# A minibinder on the strands of ribosomal protein uL14

The surface in question is a patch of beta strands and neighbouring loops on uL14, a large ribosomal subunit protein, here from Cytomitobacter. A 68-residue minibinder covers it with its third and fourth helices. Nothing has been tested at the bench: structures and binding effects alike are a model's predictions.

The target: MIYKETILNVADNSGAKKVKCFNMGSRNGDARVGHKIRVSVRRAEPNANVKEGEVHYAVIVRTKSMIYRKNGLKWRSGDNAVVLVDAKGKMLGTRVLGCVARESGATDSAITSRALKVY

The starting binder: PSKKELRRLLLEVGRYPASEYRRRLKRIMRVYSSYEVSKVLMELEDYMSDDDFFRMIDVVLELRAENQ

Modelled complex:
Amino acid sequence: MIYKETILNVADNSGAKKVKCFNMGSRNGDARVGHKIRVSVRRAEPNANVKEGEVHYAVIVRTKSMIYRKNGLKWRSGDNAVVLVDAKGKMLGTRVLGCVARESGATDSAITSRALKVY
Amino acid sequence: PSKKELRRLLLEVGRYPASEYRRRLKRIMRVYSSYEVSKVLMELEDYMSDDDFFRMIDVVLELRAENQ
Repeated sequence: MIYKETILNVADNSGAKKVKCFNMGSRNGDARVGHKIRVSVRRAEPNANVKEGEVHYAVIVRTKSMIYRKNGLKWRSGDNAVVLVDAKGKMLGTRVLGCVARESGATDSAITSRALKVY
Repeated sequence: PSKKELRRLLLEVGRYPASEYRRRLKRIMRVYSSYEVSKVLMELEDYMSDDDFFRMIDVVLELRAENQ
């Protein structure tokens, strides 16, 4: 599950590598794939345009939590990951790294279209 | 620009209704970068209500996006 203070991987090429969730947007304090959340950058590449301590919006693209789909299939990831977006929902990076859940494209189809593998 | 002064200015914004946030934060962001503002605002989370904090964060991020 994703809670406030959860550290997530960044699955885009924005330059951020780890972020911390400080807002879930949910009454239960958890968030699901496709949800826009607020994060602060905890680790970034040297010389990246994003800096540690910066606040951004992010969309959850995969979770360790099980996803139940209408077709009866279940899916989960080996990690929790997000991509960074701006206030308009536009990705900061240009590429999505690794696999993303199909549900992540509900908010912005560019996430799934830029992903190498959707599941 | 002083971090102490920025902290004071942001706490003062929190004393106003949320409808005032955009105008007041826009003035602050003429002097301080969005990075400085968001960093200090994150340190102030415990000194304001969750509603005020998240509204102020959202306004800062909206203003940053407009200035890209």

Each design changes the template, meaning the best binder so far.

## The loop at the target's Glu52

Would the binder bind better or worse after Val31Phe, Lys39Arg and Asp50Glu? Better, by prediction, and this becomes the template. Only Arg39, on helix 3, makes steady contact, taking over from the binder's Tyr35 in hydrogen bonding to the target's Glu52 backbone. Elsewhere, the binder's Ala65 settles against target Asp86 and Lys88, while its Leu61 and Arg64 leave target His56. No single change can claim the gain.

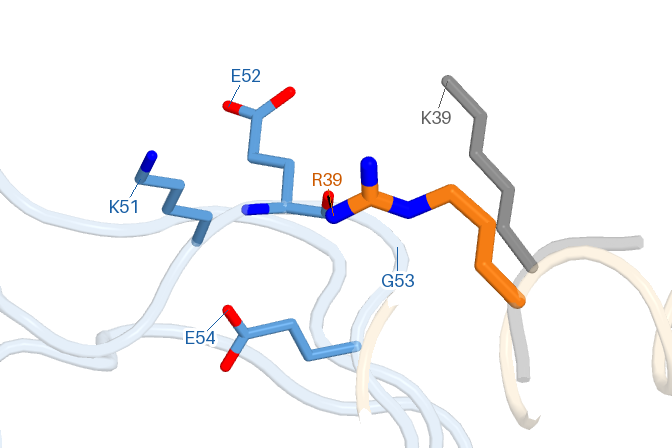
Lys39Arg beside target Lys51 through Glu54, with the old side chain gray, the new one orange and the target blue. The close-ups each come from a single predicted structure, whose polar contacts are dashed; the description keeps to bonds found in a majority of the models.

## Across the strand face

Would Met42Glu with Leu61Tyr tighten or loosen the grip? Loosen it sharply, the model says, and no reliable pose emerges. In the template, Met42 on helix 3 covers target Phe22 and Val55, and Leu61 on helix 4 covers Val55 and Tyr57. A charge on that greasy surface could be costly, as could a bulky ring.

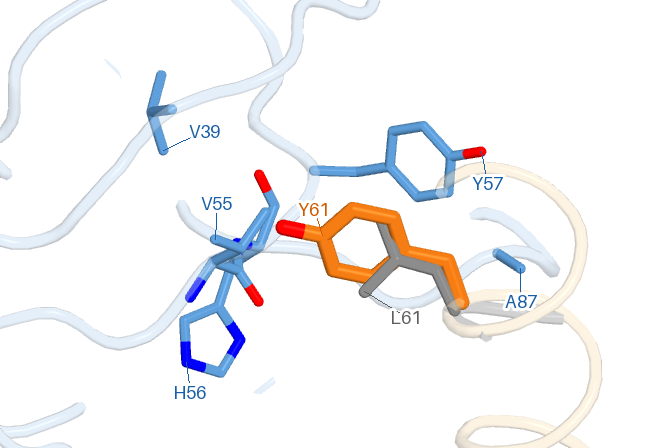
Leu61Tyr, overlaid on the template's pose, near target Val55, His56 and Tyr57.

Do Glu45Gln and Arg64Tyr enhance binding? No, predicted binding falls steeply, leaving the binder's placement uncertain. Glu45 on helix 3 forms a salt bridge with target Lys4, which neutral glutamine cannot do. Arg64 on helix 4 hydrogen bonds to the target's Val55 backbone, which a rigid tyrosine may struggle to match.

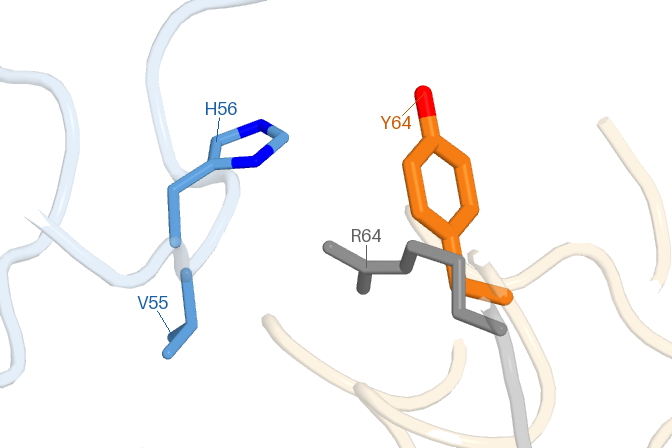
Arg64Tyr beside target Val55 and His56.

What's the call on Asp58Tyr with Ala65Thr: keep, cut or indifferent? Cut; modelled binding is much worse, with no dependable pose. Asp58 on helix 4 pairs with the charge of target Arg38 and hydrogen bonds to target Tyr57. Tyrosine gives up that charge, while branched threonine may fit poorly where Ala65 meets the target's loop.

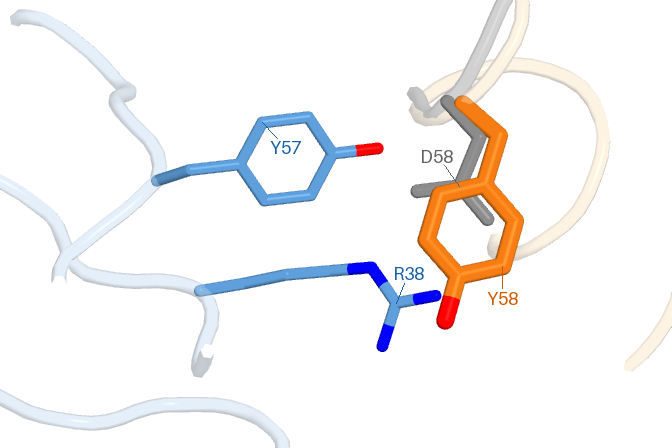
Asp58Tyr, superimposed on the template's pose, with target Arg38 and Tyr57.

## Around the target's Asn23 and Lys4

Is binding better or worse after Phe54Tyr and Ile57Tyr? Far worse, in a prediction that cannot settle on a pose. Both sit on helix 4, where Phe54 rests against target Phe22 and Asn23, and Ile57 only grazes target Arg38 and Val55. The larger side chains may crowd the interface.

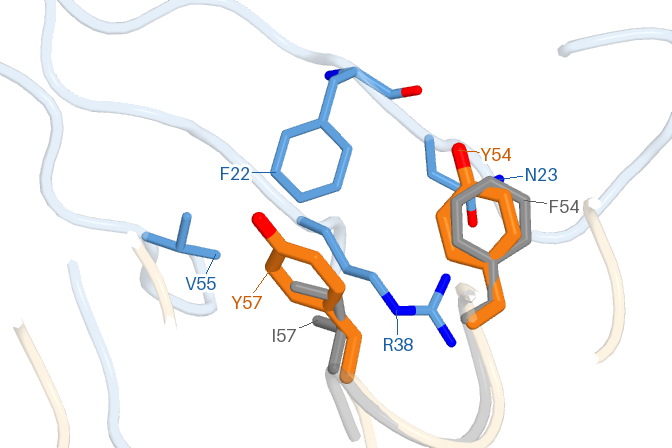
Phe54Tyr and Ile57Tyr, placed on the template's pose, with target Phe22, Asn23, Arg38 and Val55.

Would Ser38Thr with Phe54Tyr tighten or loosen the grip? It is expected to tighten, and both changes enter the template. Thr38 on helix 3 lies against target Val55 as serine did, with an extra methyl group. Tyr54 keeps the old packing and adds hydrogen bonds to target Asn23 and the Phe22 backbone. Since tyrosine fits here, Ile57Tyr looks the likelier problem in the previous design.

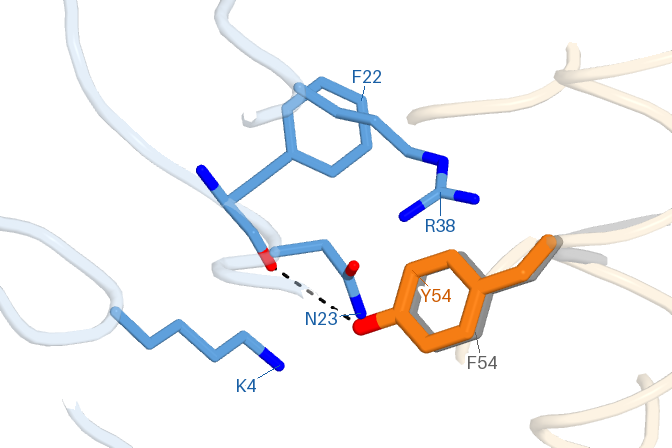
Phe54Tyr among target Lys4, Phe22, Asn23 and Arg38.

Does combining Val40Gly, Glu45Arg and Tyr47Arg enhance binding? No, computed binding is greatly reduced. Arg45 replaces the salt bridge with a positive charge beside target Lys4. Positions 40 and 47 make no steady contact either way, though glycine could destabilize helix 3. The binder's Glu50 picks up Lys4, and its Tyr35 regains the target's Glu52 loop, apparently without compensating.

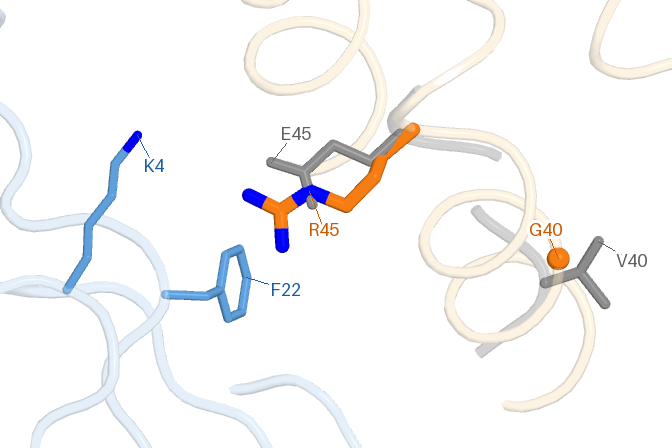
Glu45Arg and Val40Gly, with target Lys4 and Phe22.

Keep, cut or indifferent on Lys26Glu with Tyr54Leu? Keep; predicted binding improves, making this the new template. Leu54 gives up tyrosine's hydrogen bonds and its contact with target Phe22, lying instead along Asn23 and Arg38. Those bonds therefore seem dispensable. Glu26 on helix 2 stays clear of the target, but might contribute by making the binder more negative opposite a basic surface.

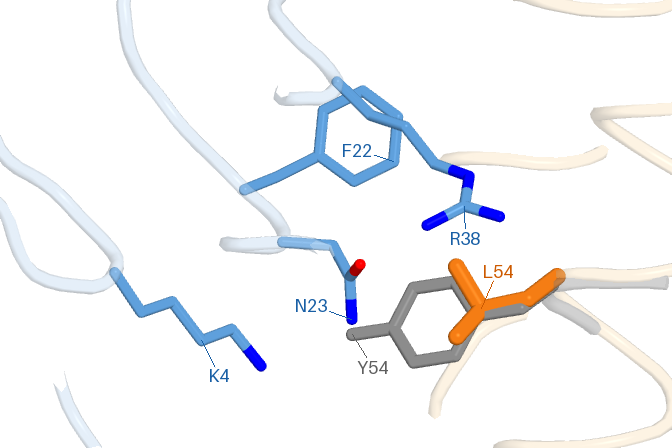
Tyr54Leu with target Lys4, Phe22, Asn23 and Arg38.

Would binding be better or worse after Leu54Val and Arg64Phe? Neither; it is predicted to be similar, so the template stands. Val54 still reaches target Asn23 and Arg38. Phe64 loses arginine's hydrogen bonds to target Val55 and His56, and the binder's Ala65 leaves target Asp86. A new hydrogen bond from its Glu50 to target Asn23 may offset this.

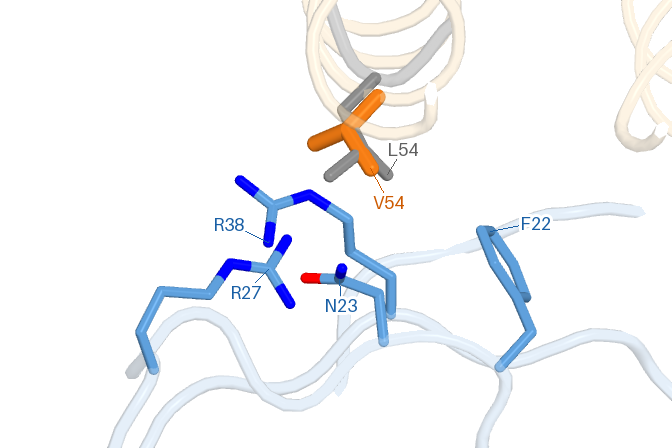
Leu54Val near target Phe22, Asn23, Arg27 and Arg38.

## The side chains over the target's Val55

Do Met42Tyr and Arg64Glu tighten or loosen the grip? They loosen it greatly in the model. Tyr42 touches target Phe22 but no longer Val55, and Glu64 loses arginine's hydrogen bonds. The previous design tolerates losing those bonds, which points toward position 42, although a negative charge at 64 could also hurt.

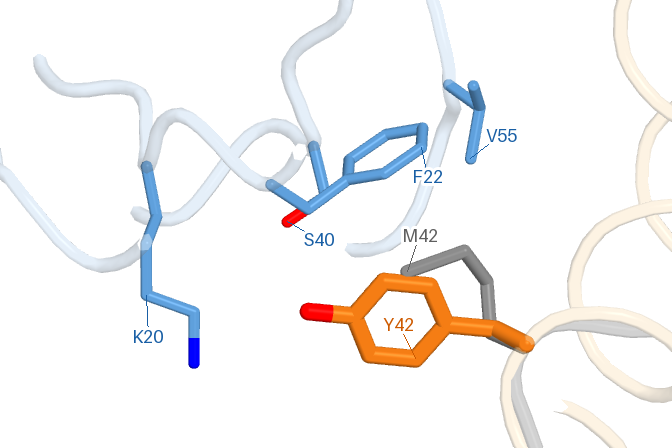
Met42Tyr with target Lys20, Phe22, Ser40 and Val55.

Does Leu54Met with Leu61Ser enhance binding? No, the forecast is far weaker binding and no trustworthy pose. Leu61 spans target Val55, His56 and Tyr57, a surface that small, polar serine could hardly cover. Position 54 has accepted several side chains against target Asn23, so the serine is the stronger suspect.

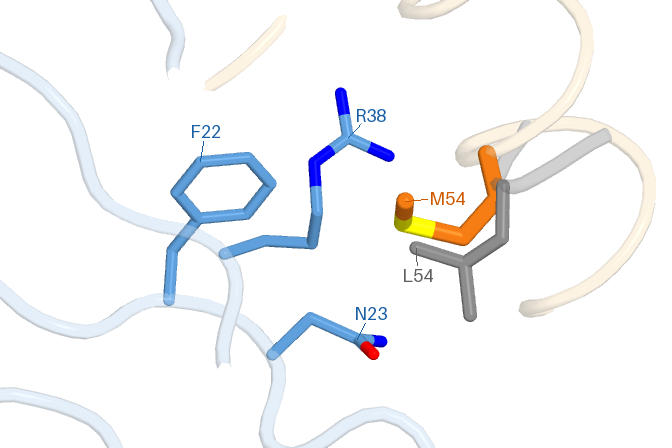
Leu54Met beside target Phe22, Asn23 and Arg38.

## The rim of the interface

What about Arg39Lys with Glu66Tyr: keep, cut or indifferent? Indifferent; predicted binding is flat, and the template stays. Arg39 by now rests against target Gly53, a contact lysine drops. Near the end of helix 4, Tyr66 leans on target Lys88, which glutamate only brushes. These effects may cancel, or both may be minor.

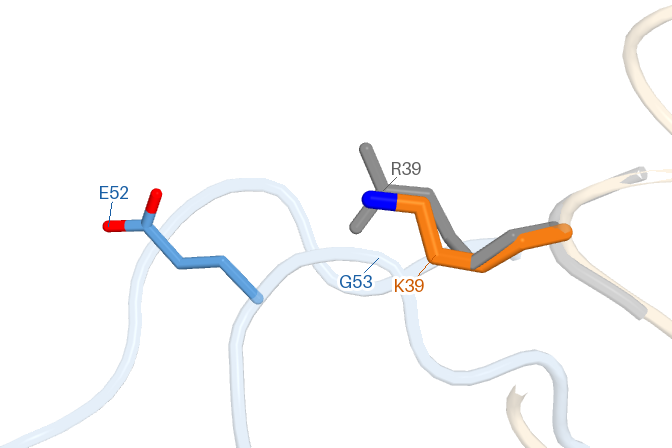
Arg39Lys beside target Glu52 and Gly53.

Would the binder do better or worse with Glu45Asp, Arg64Gln and Glu66Lys? Much worse, according to the model. Shorter Asp45 loses the salt bridge to target Lys4, Gln64 loses the bonds to target Val55 and His56, and the binder's Ala65 slips off target Asp86. Lys66 makes no steady contact, but adds positive charge near target Lys88. The penalties may accumulate.

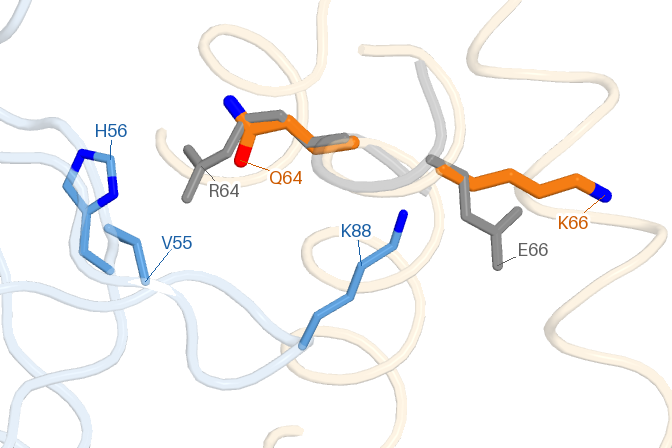
Arg64Gln and Glu66Lys with target Val55, His56 and Lys88.

Would Glu45Ala, Phe53Leu and Leu54Val tighten or loosen the grip? Neither, by prediction, so they are not adopted. Ala45 loses target Lys4 and Leu53 on helix 4 loses target Phe22, while Val54 keeps leucine's contacts. The binder's Glu50 steps in, bridging to Lys4 and hydrogen bonding to target Asn23, and its Ile57 meets target Val55. These substitutes may explain the tolerance.

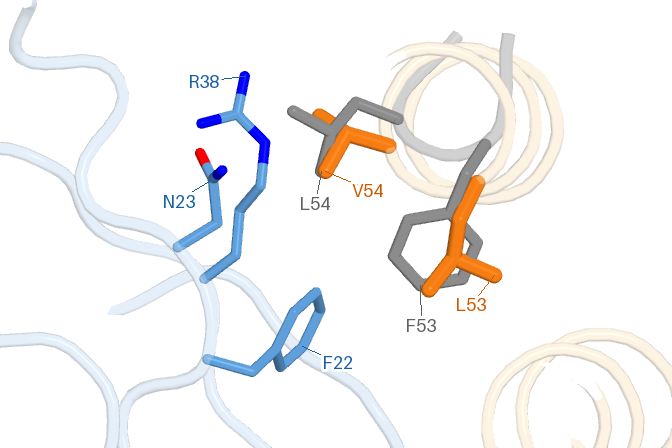
Leu54Val and Phe53Leu with target Phe22, Asn23 and Arg38.

Do Ala65Gly and Glu66Ala enhance binding? No, they reduce it in the model. Gly65 lacks the methyl group that sits against target Asp86 and Lys88, and glycine may also fray the helix end. Ala66 gives up glutamate's faint contact with Lys88, along with a charge that complements it.

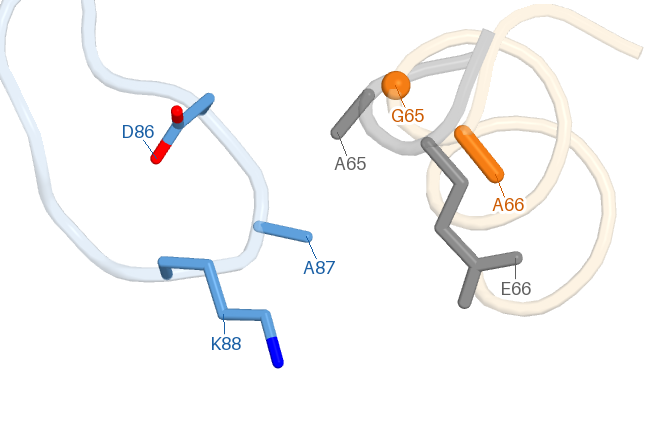
Ala65Gly and Glu66Ala beside target Asp86, Ala87 and Lys88.

What's the verdict on Tyr35His with Leu54Asp? Indifferent; computed binding holds level, and the template is retained. Tyr35 on helix 3 covers target Lys51, Gly53 and Glu54 and hydrogen bonds to the Glu52 backbone, whereas histidine keeps only Glu54. Asp54 trades packing for a hydrogen bond to target Asn23. The contacts don't fully explain why these losses cost so little.

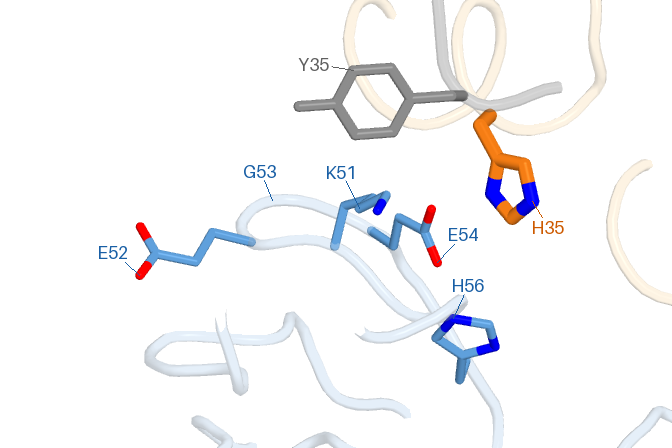
Tyr35His with target Lys51 through Glu54 and His56.

Would binding be better or worse after Met48Phe and Glu50Asp? Neither, it is expected to be similar, and the template is unchanged. Position 48, in a binder loop, has no steady target contact with either side chain. Asp50 on helix 4 keeps glutamate's charge and gives up only a glancing touch on target Asn23.

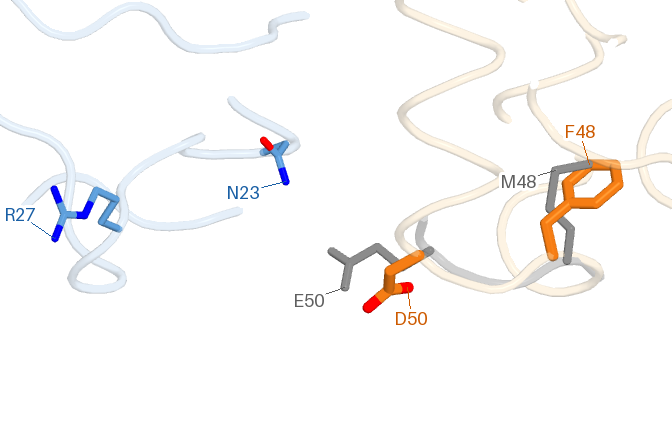
Glu50Asp and Met48Phe, with target Asn23 and Arg27.

## The whole interface

The best design carries Lys26Glu, Val31Phe, Ser38Thr, Lys39Arg, Asp50Glu and Phe54Leu. It has a confidently modelled interface and is predicted to bind far better than the starting binder.

Its sequence: PSKKELRRLLLEVGRYPASEYRRRLERIMRFYSSYEVTRVLMELEDYMSEDDFLRMIDVVLELRAENQ

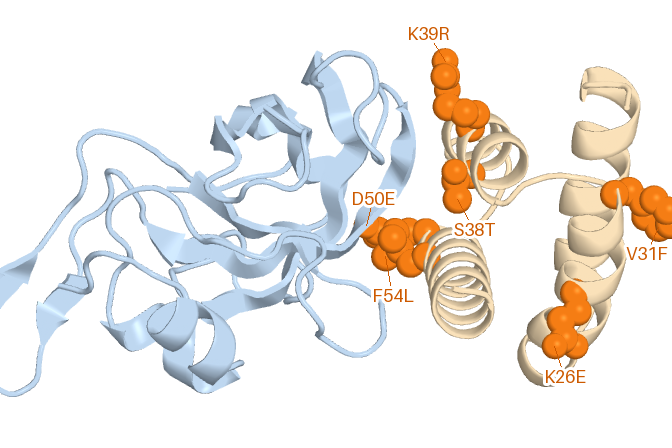
The final complex, with the target pale blue, the binder pale orange and side chains that differ from the start as orange spheres.

The predictions favor hydrophobic side chains of moderate size over the target's Phe22 and Val55 through Tyr57: the binder's Met42 and Leu61, with Thr38 alongside. They also favor Asp58 facing target Arg38 and Tyr57, Ala65 against the target's Asp86 and Lys88 loop, and an acid within reach of target Lys4, from Glu45 or possibly Glu50.

Binder position 54 is permissive, with leucine in the best design and valine or aspartate tolerated. Arg64 supplies hydrogen bonds, though a phenylalanine variant fares similarly, and positions 35, 39 and 53 also have some latitude.

Because the changes come in groups, the warnings are inferences. The predictions argue against charge at binder position 42, tyrosine at 42, 57, 58 or 61, serine at 61, glycine in the contacting helices, and positive charges facing the target's Lys4 or Lys88.